An arginine, long and positively charged, sits on a helix near the start of our target, a bacterial DUF3885 domain-containing protein. It shares its site with a strand and proline-bearing loops, and our binder, a nanobody, reaches that site with its CDR3 loop. Every structure and outcome here is a computed prediction, plausible but unverified by experiment.

Target: MKEDRQRWQKFYGSAPPVAHLLRNEIPDRWLRIHSLAETKRYPQTLDEYSILLSRHNTVATEVLGVQTRCKLFVSQYGEHPQSGIDTQDVPQLEDLTFTFFNSLVDPTEPEKRIMNIWCAPVLWSSGQFDNLIKAVADDNAPFILFASLLTGEVYHPYDGGADIFVTSSKRQSELKQQFWEWLSKSPSGL

Starting nanobody: QVQLVESGGGLVQAGGSLRLSCAASGFTSSDRTTWWYRQAPGKEREWVAAINTGTGKTWYADSVKGRFTISRDNAKNTVYLQMNSLKPEDTAVYYCNVLDTINKYWSDTYWGQGTQVTVSA

Predicted starting complex, target first:
Amino acid sequence: MKEDRQRWQKFYGSAPPVAHLLRNEIPDRWLRIHSLAETKRYPQTLDEYSILLSRHNTVATEVLGVQTRCKLFVSQYGEHPQSGIDTQDVPQLEDLTFTFFNSLVDPTEPEKRIMNIWCAPVLWSSGQFDNLIKAVADDNAPFILFASLLTGEVYHPYDGGADIFVTSSKRQSELKQQFWEWLSKSPSGL
Amino acid sequence: QVQLVESGGGLVQAGGSLRLSCAASGFTSSDRTTWWYRQAPGKEREWVAAINTGTGKTWYADSVKGRFTISRDNAKNTVYLQMNSLKPEDTAVYYCNVLDTINKYWSDTYWGQGTQVTVSA
Repeated sequence: MKEDRQRWQKFYGSAPPVAHLLRNEIPDRWLRIHSLAETKRYPQTLDEYSILLSRHNTVATEVLGVQTRCKLFVSQYGEHPQSGIDTQDVPQLEDLTFTFFNSLVDPTEPEKRIMNIWCAPVLWSSGQFDNLIKAVADDNAPFILFASLLTGEVYHPYDGGADIFVTSSKRQSELKQQFWEWLSKSPSGL
Repeated sequence: QVQLVESGGGLVQAGGSLRLSCAASGFTSSDRTTWWYRQAPGKEREWVAAINTGTGKTWYADSVKGRFTISRDNAKNTVYLQMNSLKPEDTAVYYCNVLDTINKYWSDTYWGQGTQVTVSA
């Protein structure tokens, strides 16, 4: 637990394994791909799910590796620090053993929501998490994030695409060149 | 080594009072938030009251406002929960929790082992 926390902090300092907080803190080490063409957010056909899964598995394997051990983080609001994890009945989450990682709390407003972060070891392999990726794409999963604690690279699926975080701006630029077709055309990269 | 020890629980009749204590040791920071939580059998743990030991600001869950008072004695590193006008539904194990915020996002969280409060009709 503390060792995994220390390994994460070596790569990201005070920024936690929560995608929107990472994006705000380290935008020069972030890129976003879209799941579907023309900024379409939700798949409606089997072909669109196939495109989404192909894109997600391709970028996730590039950053996590082929058949590699990594960490799956789940973050969600709860009633108290270390309140129980709600997997939202996603089978690929129900089968995992999560351990508590951290709580994010506003110490000046303790009655406000607490975000708890949970962690489980997983083996990343292309296709193995397709049901979880579909659940995320359908907005039917908690916030999740995959990370290698060996390299510090991160794959975060969301319902419109995927966020990728890396440990250098050079690596970010290389991945943007590699995945240029899937990037947003907007200046912000969103 | 950080430790939290609750005390002061027991059996009391409805309408009675108890005072719980949460004694803290081993902390190196001065700014902490201490919560009291409670958990009745078969129910989720719920927060009851909180105090920031640096500023002294307090907060209460609606179910206990006007009946419970949280306070501190920083010289003893102890937080108290004065529970008045107790009801059978206040029966629970009461836990203190300290969230020791390290930076903007990181905190260490500590739980006591709990103290039983039983309120008989």

Numbering is sequential along each chain, with no antibody scheme. Mutations are always in the nanobody, and each design is compared with the parent sequence, the best so far.

What happens with W59K in CDR2 and N97I in CDR3, where neither original residue steadily touches the target?

Prediction: The modelled interface is about as good as before, and the parent sequence stays. Neither new side chain finds a lasting partner, and a new contact between binder Trp35 and target Ile114 brings no evident benefit.

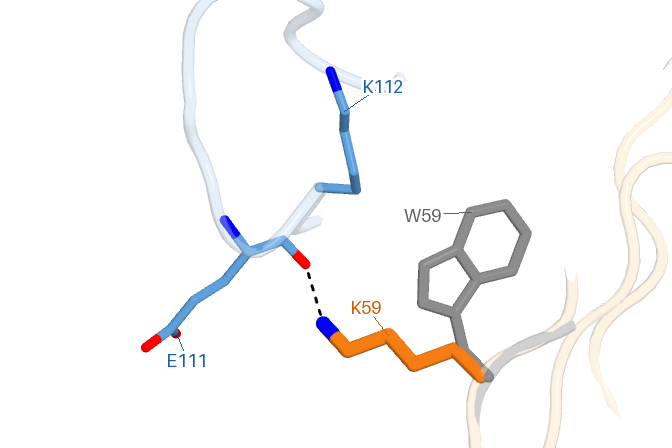
W59K near target Glu111 and Lys112, with the old side chain gray, the new one orange and the target blue. These views use one predicted model apiece and draw its polar contacts as dashes; only those that persist from model to model count as bonds in the text.

Tyr105 in CDR3 lies against target Ala15, Pro16, Leu21 and Glu25, hydrogen-bonding to Glu25 and, through its backbone, to Asn102. What does Y105L do?

Prediction: This design is a poorer predicted binder, with no reliable placement on the target. Leucine is hydrophobic, but probably cannot cover the surface that a broad ring does.

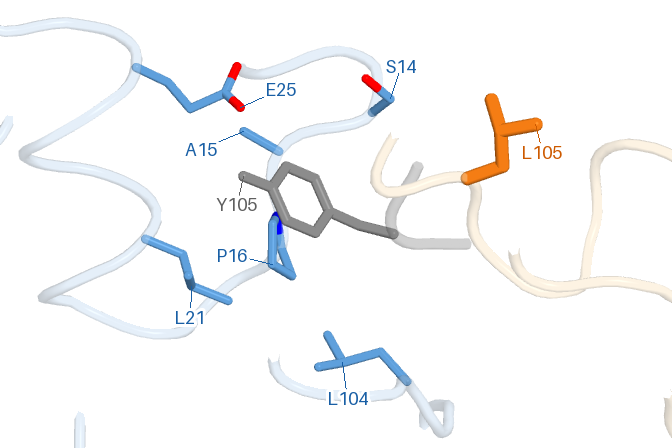
Y105L beside target Pro16, Leu21 and Glu25.

Suppose that tyrosine becomes methionine, Y105M, while W35F changes a CDR1 residue with no steady contact?

Prediction: The pair is expected to give a weaker binder, whose position is uncertain. A flexible chain may be a poor substitute for a flat ring, though W35F could share the blame.

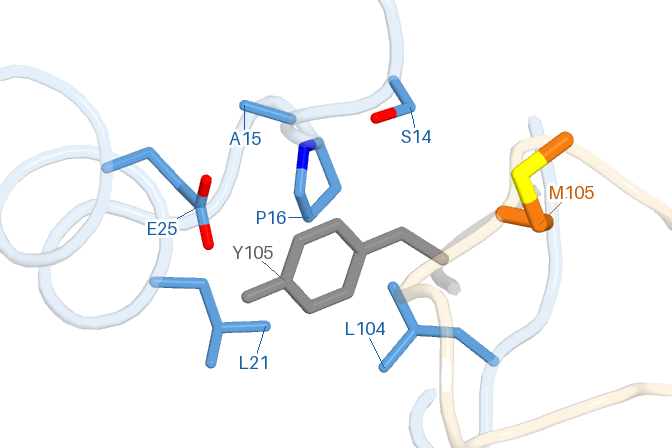
Y105M among target Ala15, Pro16, Leu21 and Glu25.

Trp106 in CDR3 nestles among target Arg5, Trp8, Gln9, Ser14, Pro16, Pro17, Phe101 and Asn102, and hydrogen-bonds to the Ser14 backbone. What follows from W106F together with N103R, at a loop residue that only grazes Ser14?

Prediction: The modelled interface deteriorates, leaving no dependable arrangement. Phenylalanine is smaller and lacks tryptophan's ring NH donor, a plausible cost that we cannot separate from the added arginine.

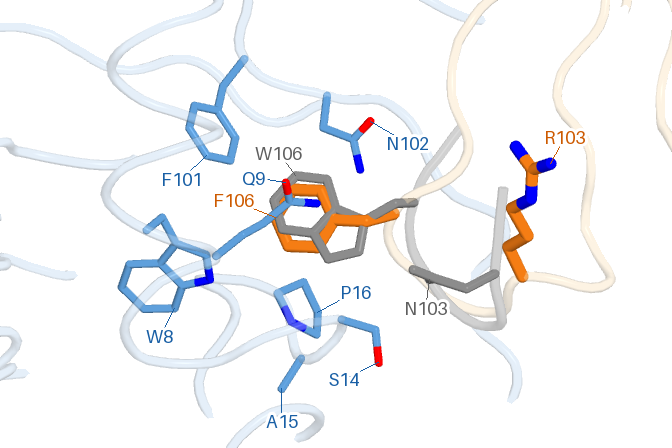
W106F and N103R near target Trp8, Ser14 and Phe101.

What if Y105H puts histidine where tyrosine meets target Pro16 and Leu21, and T101L replaces a CDR3 threonine with no regular partner?

Prediction: These mutations are predicted to destabilize the complex, and its geometry is unresolved. If histidine is responsible, its ring may be too small and polar for this patch.

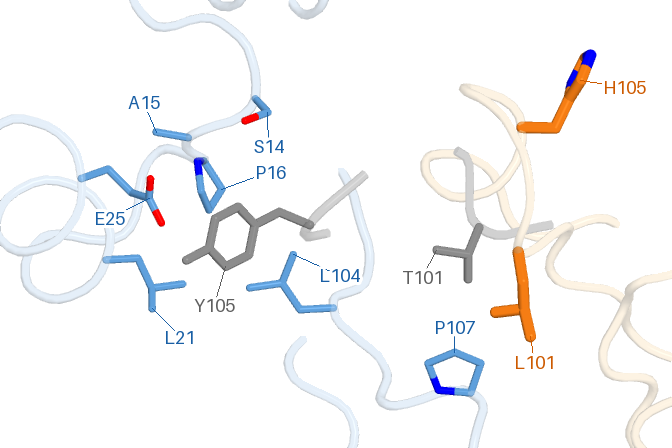
Y105H and T101L with target Pro16, Leu21 and Glu25.

How about W106D alone, exchanging the ring that rests against target Trp8 and Phe101 for a carboxylate?

Prediction: We get a poorer predicted binder that settles nowhere convincingly. Aspartate presumably leaves the tryptophan's space unfilled and brings a charge beside nonpolar rings.

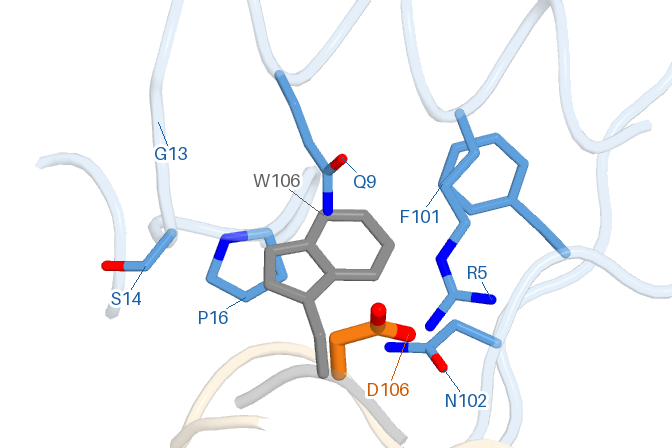
W106D near target Arg5, Ser14 and Phe101.

Asp108 in CDR3 forms a salt bridge with the arginine we began with, target Arg5. What comes of D108F?

Prediction: A weaker binder is expected, with no trustworthy orientation. Phenylalanine cannot form a salt bridge, which suggests that the charge pair helps to locate the loop.

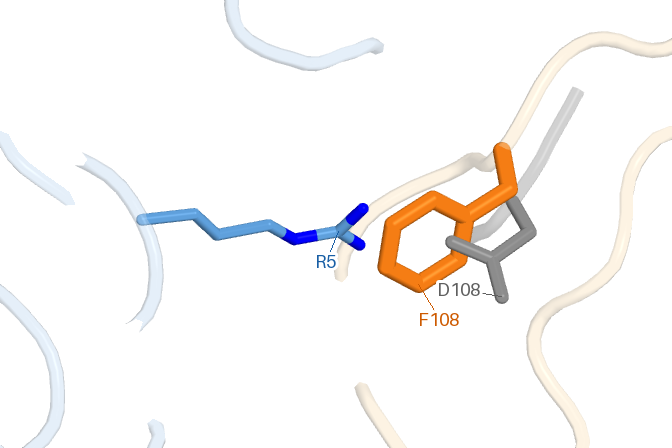
D108F beside target Arg5.

And if that bridging aspartate becomes proline, D108P, along with L99F at a CDR3 position lacking steady contact?

Prediction: The modelled interface deteriorates and its contacts become unclear. Proline removes the charge and restricts the backbone; either might matter, as might the bulkier Phe99.

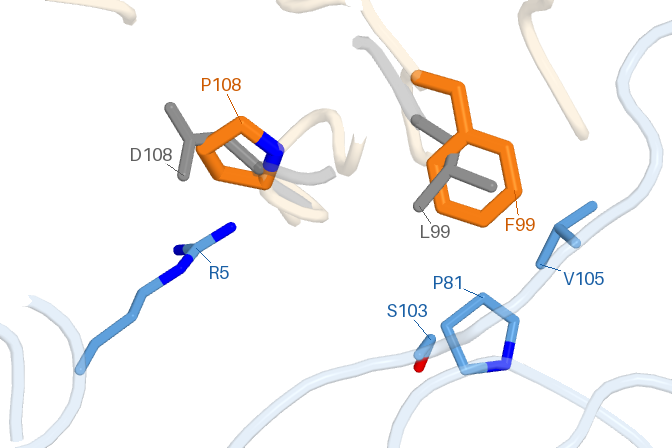
L99F and D108P with target Arg5, Pro81 and Ser103.

Ser107 in CDR3 hydrogen-bonds through its backbone to target Arg5, and also bonds to the backbone of target Ser103. What does S107G do when W106F shrinks the neighboring ring?

Prediction: The combination is a poorer predicted binder, without a well-defined fit. Glycine loses the hydroxyl and may loosen the loop, but the smaller ring could also explain the result.

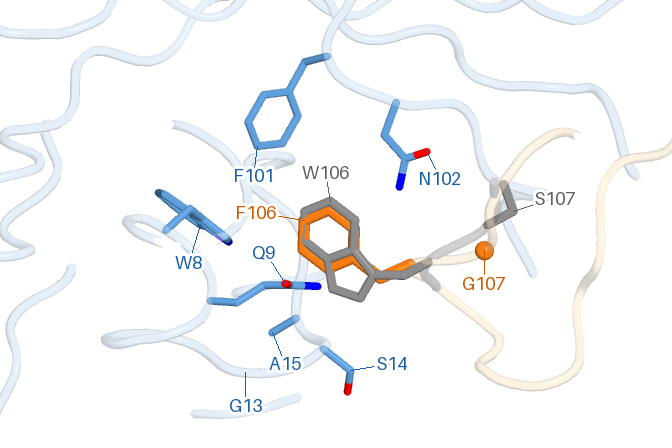
W106F and S107G near target Trp8, Ser14 and Asn102.

Back in CDR1, Trp35 has no lasting hold on the target. What should we expect from W35M?

Prediction: The modelled interface improves, and this design becomes the parent sequence. Met35 only brushes target Pro81 and Gln82, but binder Thr33 now rests on Pro81 and binder Leu99 on target Phe100. Removing bulk may let this face of the nanobody settle closer.

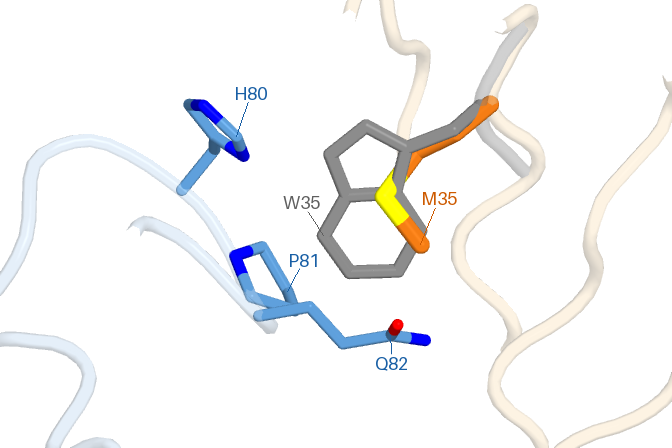
W35M beside target His80, Pro81 and Gln82.

Binder Tyr105 now touches target Pro16, Leu21, Glu25, Leu104 and Pro107, while Trp106 keeps its original partners. How do Y105R and W106F fare together?

Prediction: This is expected to be a much weaker binder, with no credible placement. Altering both neighboring rings probably removes too much of the loop's packing.

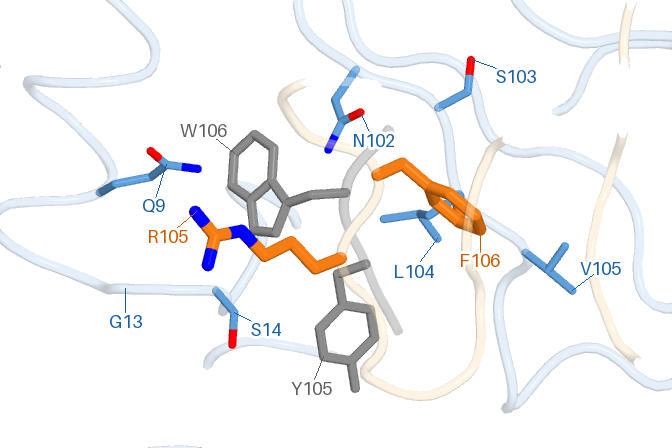
Y105R and W106F near target Ser14, Asn102 and Leu104.

In CDR3, Ile102 skims target Arg5 and Asp108 pairs with its charge. Where do I102K and D108V take us?

Prediction: They are predicted to destabilize the complex greatly, leaving its arrangement in doubt. Valine cannot keep the salt bridge, and lysine may also repel the arginine.

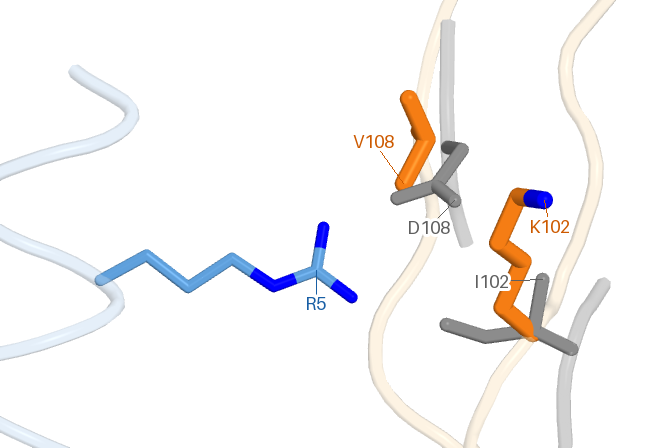
I102K and D108V with target Arg5.

What about W106R with D108N, changing both the ring that lies against target Arg5 and the acid that pairs with it?

Prediction: The result is a far poorer predicted binder that cannot be placed reliably. Asparagine keeps aspartate's shape without its charge, and the new arginine would face another, so unfavorable charges may compound lost packing.

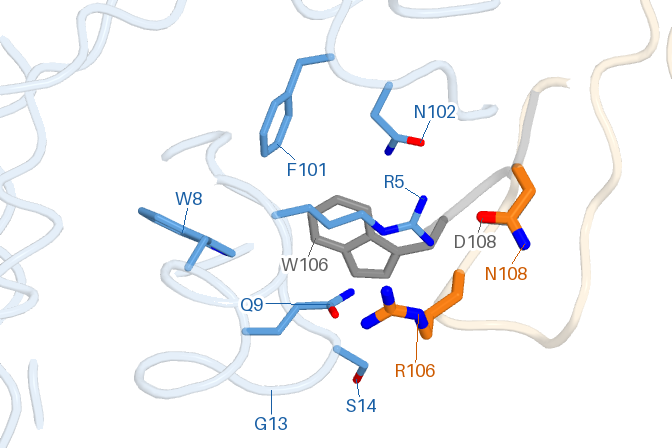
W106R and D108N near target Arg5, Trp8 and Phe101.

M35S shortens the residue brushing target Pro81 and Gln82, and Y105W enlarges the ring hydrogen-bonded to target Glu25. Which way does this design go?

Prediction: It is a better predicted binder, and both mutations enter the parent sequence. Ser35 just reaches Gln82. Trp105 lies against target Ser14, Pro16, Leu21 and Pro107 and keeps the backbone bond to Asn102. The hydrogen bond to Glu25 disappears, as does binder Lys104's salt bridge to it. Broad aromatic packing may matter more here than those polar links, although Ser35 could also supply the gain.

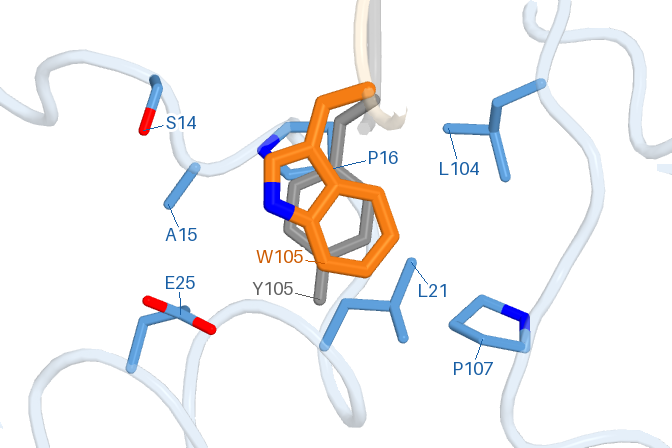
Y105W among target Ser14, Pro16, Leu21 and Pro107.

At the ends of CDR3, Asn97 now hydrogen-bonds to target Gln82 and Thr109 leans on target Phe100. What happens when N97R and T109E make both charged?

Prediction: Together they are predicted to stabilize the complex, and both are carried forward. Arg97 lies against target Ser83, and Glu109 hydrogen-bonds to it while still touching Phe100. Framework Tyr37 meets Ser83 too, bonding to its backbone, and binder Trp105 gains target Leu104.

In exchange, binder Trp59 loses its bond to the backbone of target Glu79, and binder Leu99 and Trp106 lose target Gln82 and Pro17, respectively. The network around Ser83 seems to outweigh these losses, but we cannot credit either mutation alone.

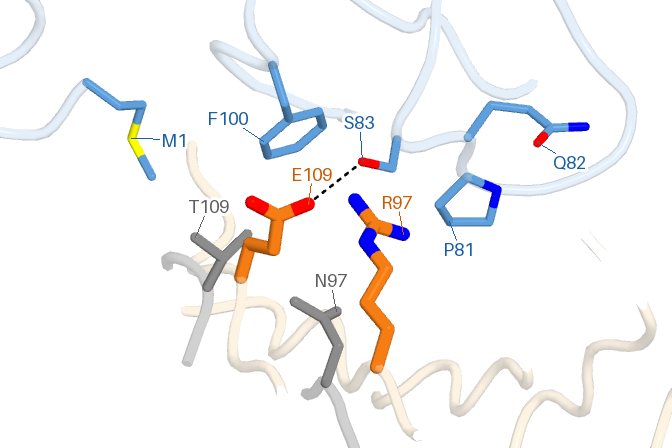
N97R and T109E near target Gln82, Ser83 and Phe100.

Binder Trp59 now rests on target Glu79 and His80, and binder Leu99 on target Pro81 and Phe100. What do the conservative mutations W59Y and L99V bring?

Prediction: The modelled interface deteriorates sharply. Tyr59 retains only Glu79, Val99 merely grazes target Ser103, and binder Glu109 loses its bond to Ser83. The smaller side chains probably fall short of their former partners.

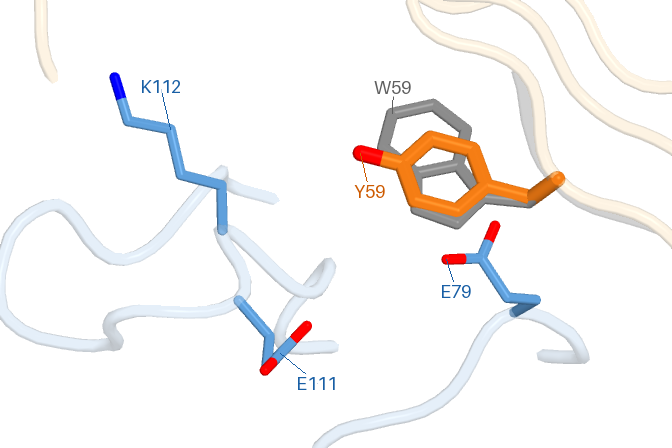
W59Y with target Glu79, Glu111 and Lys112.

Ala50 in CDR2 makes glancing contact with target His80. What is the effect of A50L?

Prediction: A much weaker binder is expected. Leu50 hardly engages His80 and Pro81, while binder Tyr37 loses its hold on target Ser83 and binder Trp59 leaves target Glu79. The extra bulk may push these surfaces apart.

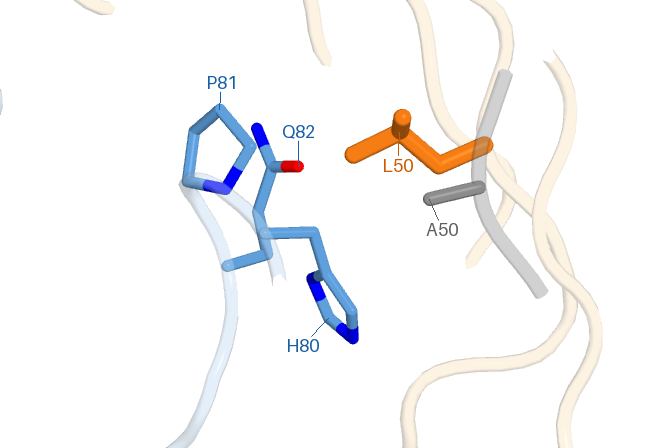
A50L beside target His80, Pro81 and Gln82.

What does L99D do on its own, replacing the leucine that meets target Pro81 and Phe100?

Prediction: It gives a far poorer predicted binder with no settled position. A short, charged side chain is probably costly to bury against these nonpolar rings.

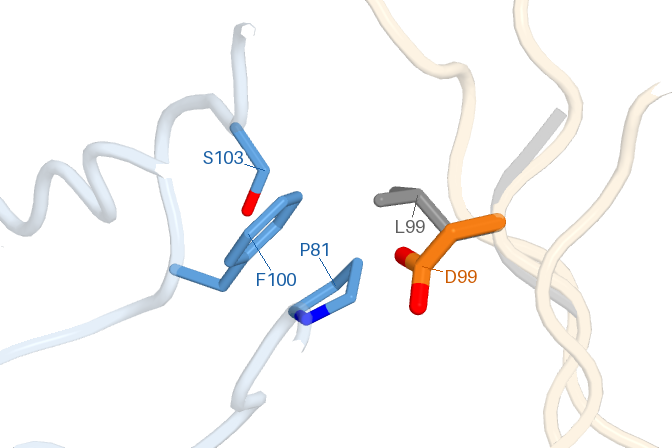
L99D near target Pro81, Phe100 and Ser103.

The best design therefore carries W35S, N97R, Y105W and T109E. It is a far better predicted binder than the starting nanobody, though confidence in its interface is only moderate.

Final nanobody: QVQLVESGGGLVQAGGSLRLSCAASGFTSSDRTTSWYRQAPGKEREWVAAINTGTGKTWYADSVKGRFTISRDNAKNTVYLQMNSLKPEDTAVYYCRVLDTINKWWSDEYWGQGTQVTVSA

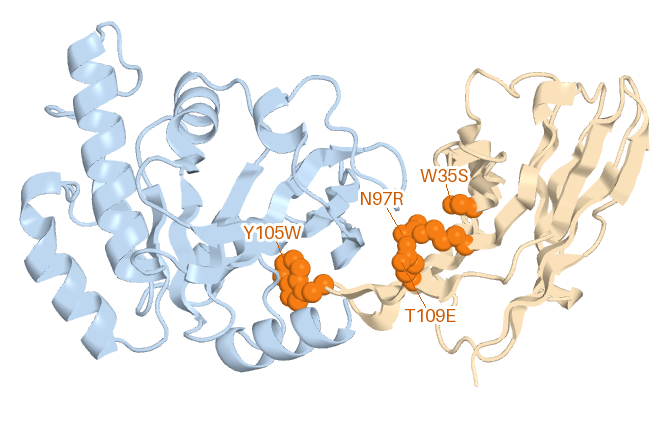
The final complex, with the target pale blue, the binder pale orange and the mutated side chains as orange spheres.

So what does this target want? The predictions favor large aromatic rings in CDR3: Trp105 against target Pro16 and Leu21, and Trp106 among target Trp8, Ser14 and Phe101. Beside them, they favor keeping Ser107's hydrogen bonds and Asp108's negative charge opposite target Arg5.

Around the target loop from Glu79 to Ser83 and nearby Phe100, they favor a binder with hydrophobic Leu99, aromatic Tyr37, Trp47, Trp59 and Trp111, and the Arg97 and Glu109 pair. Position 35 seems to prefer something smaller than tryptophan, and position 50 to stay small. The changes they discourage are smaller or charged residues at 105 and 106, loss of the acid at 108, an acid at 99 and bulk at 50.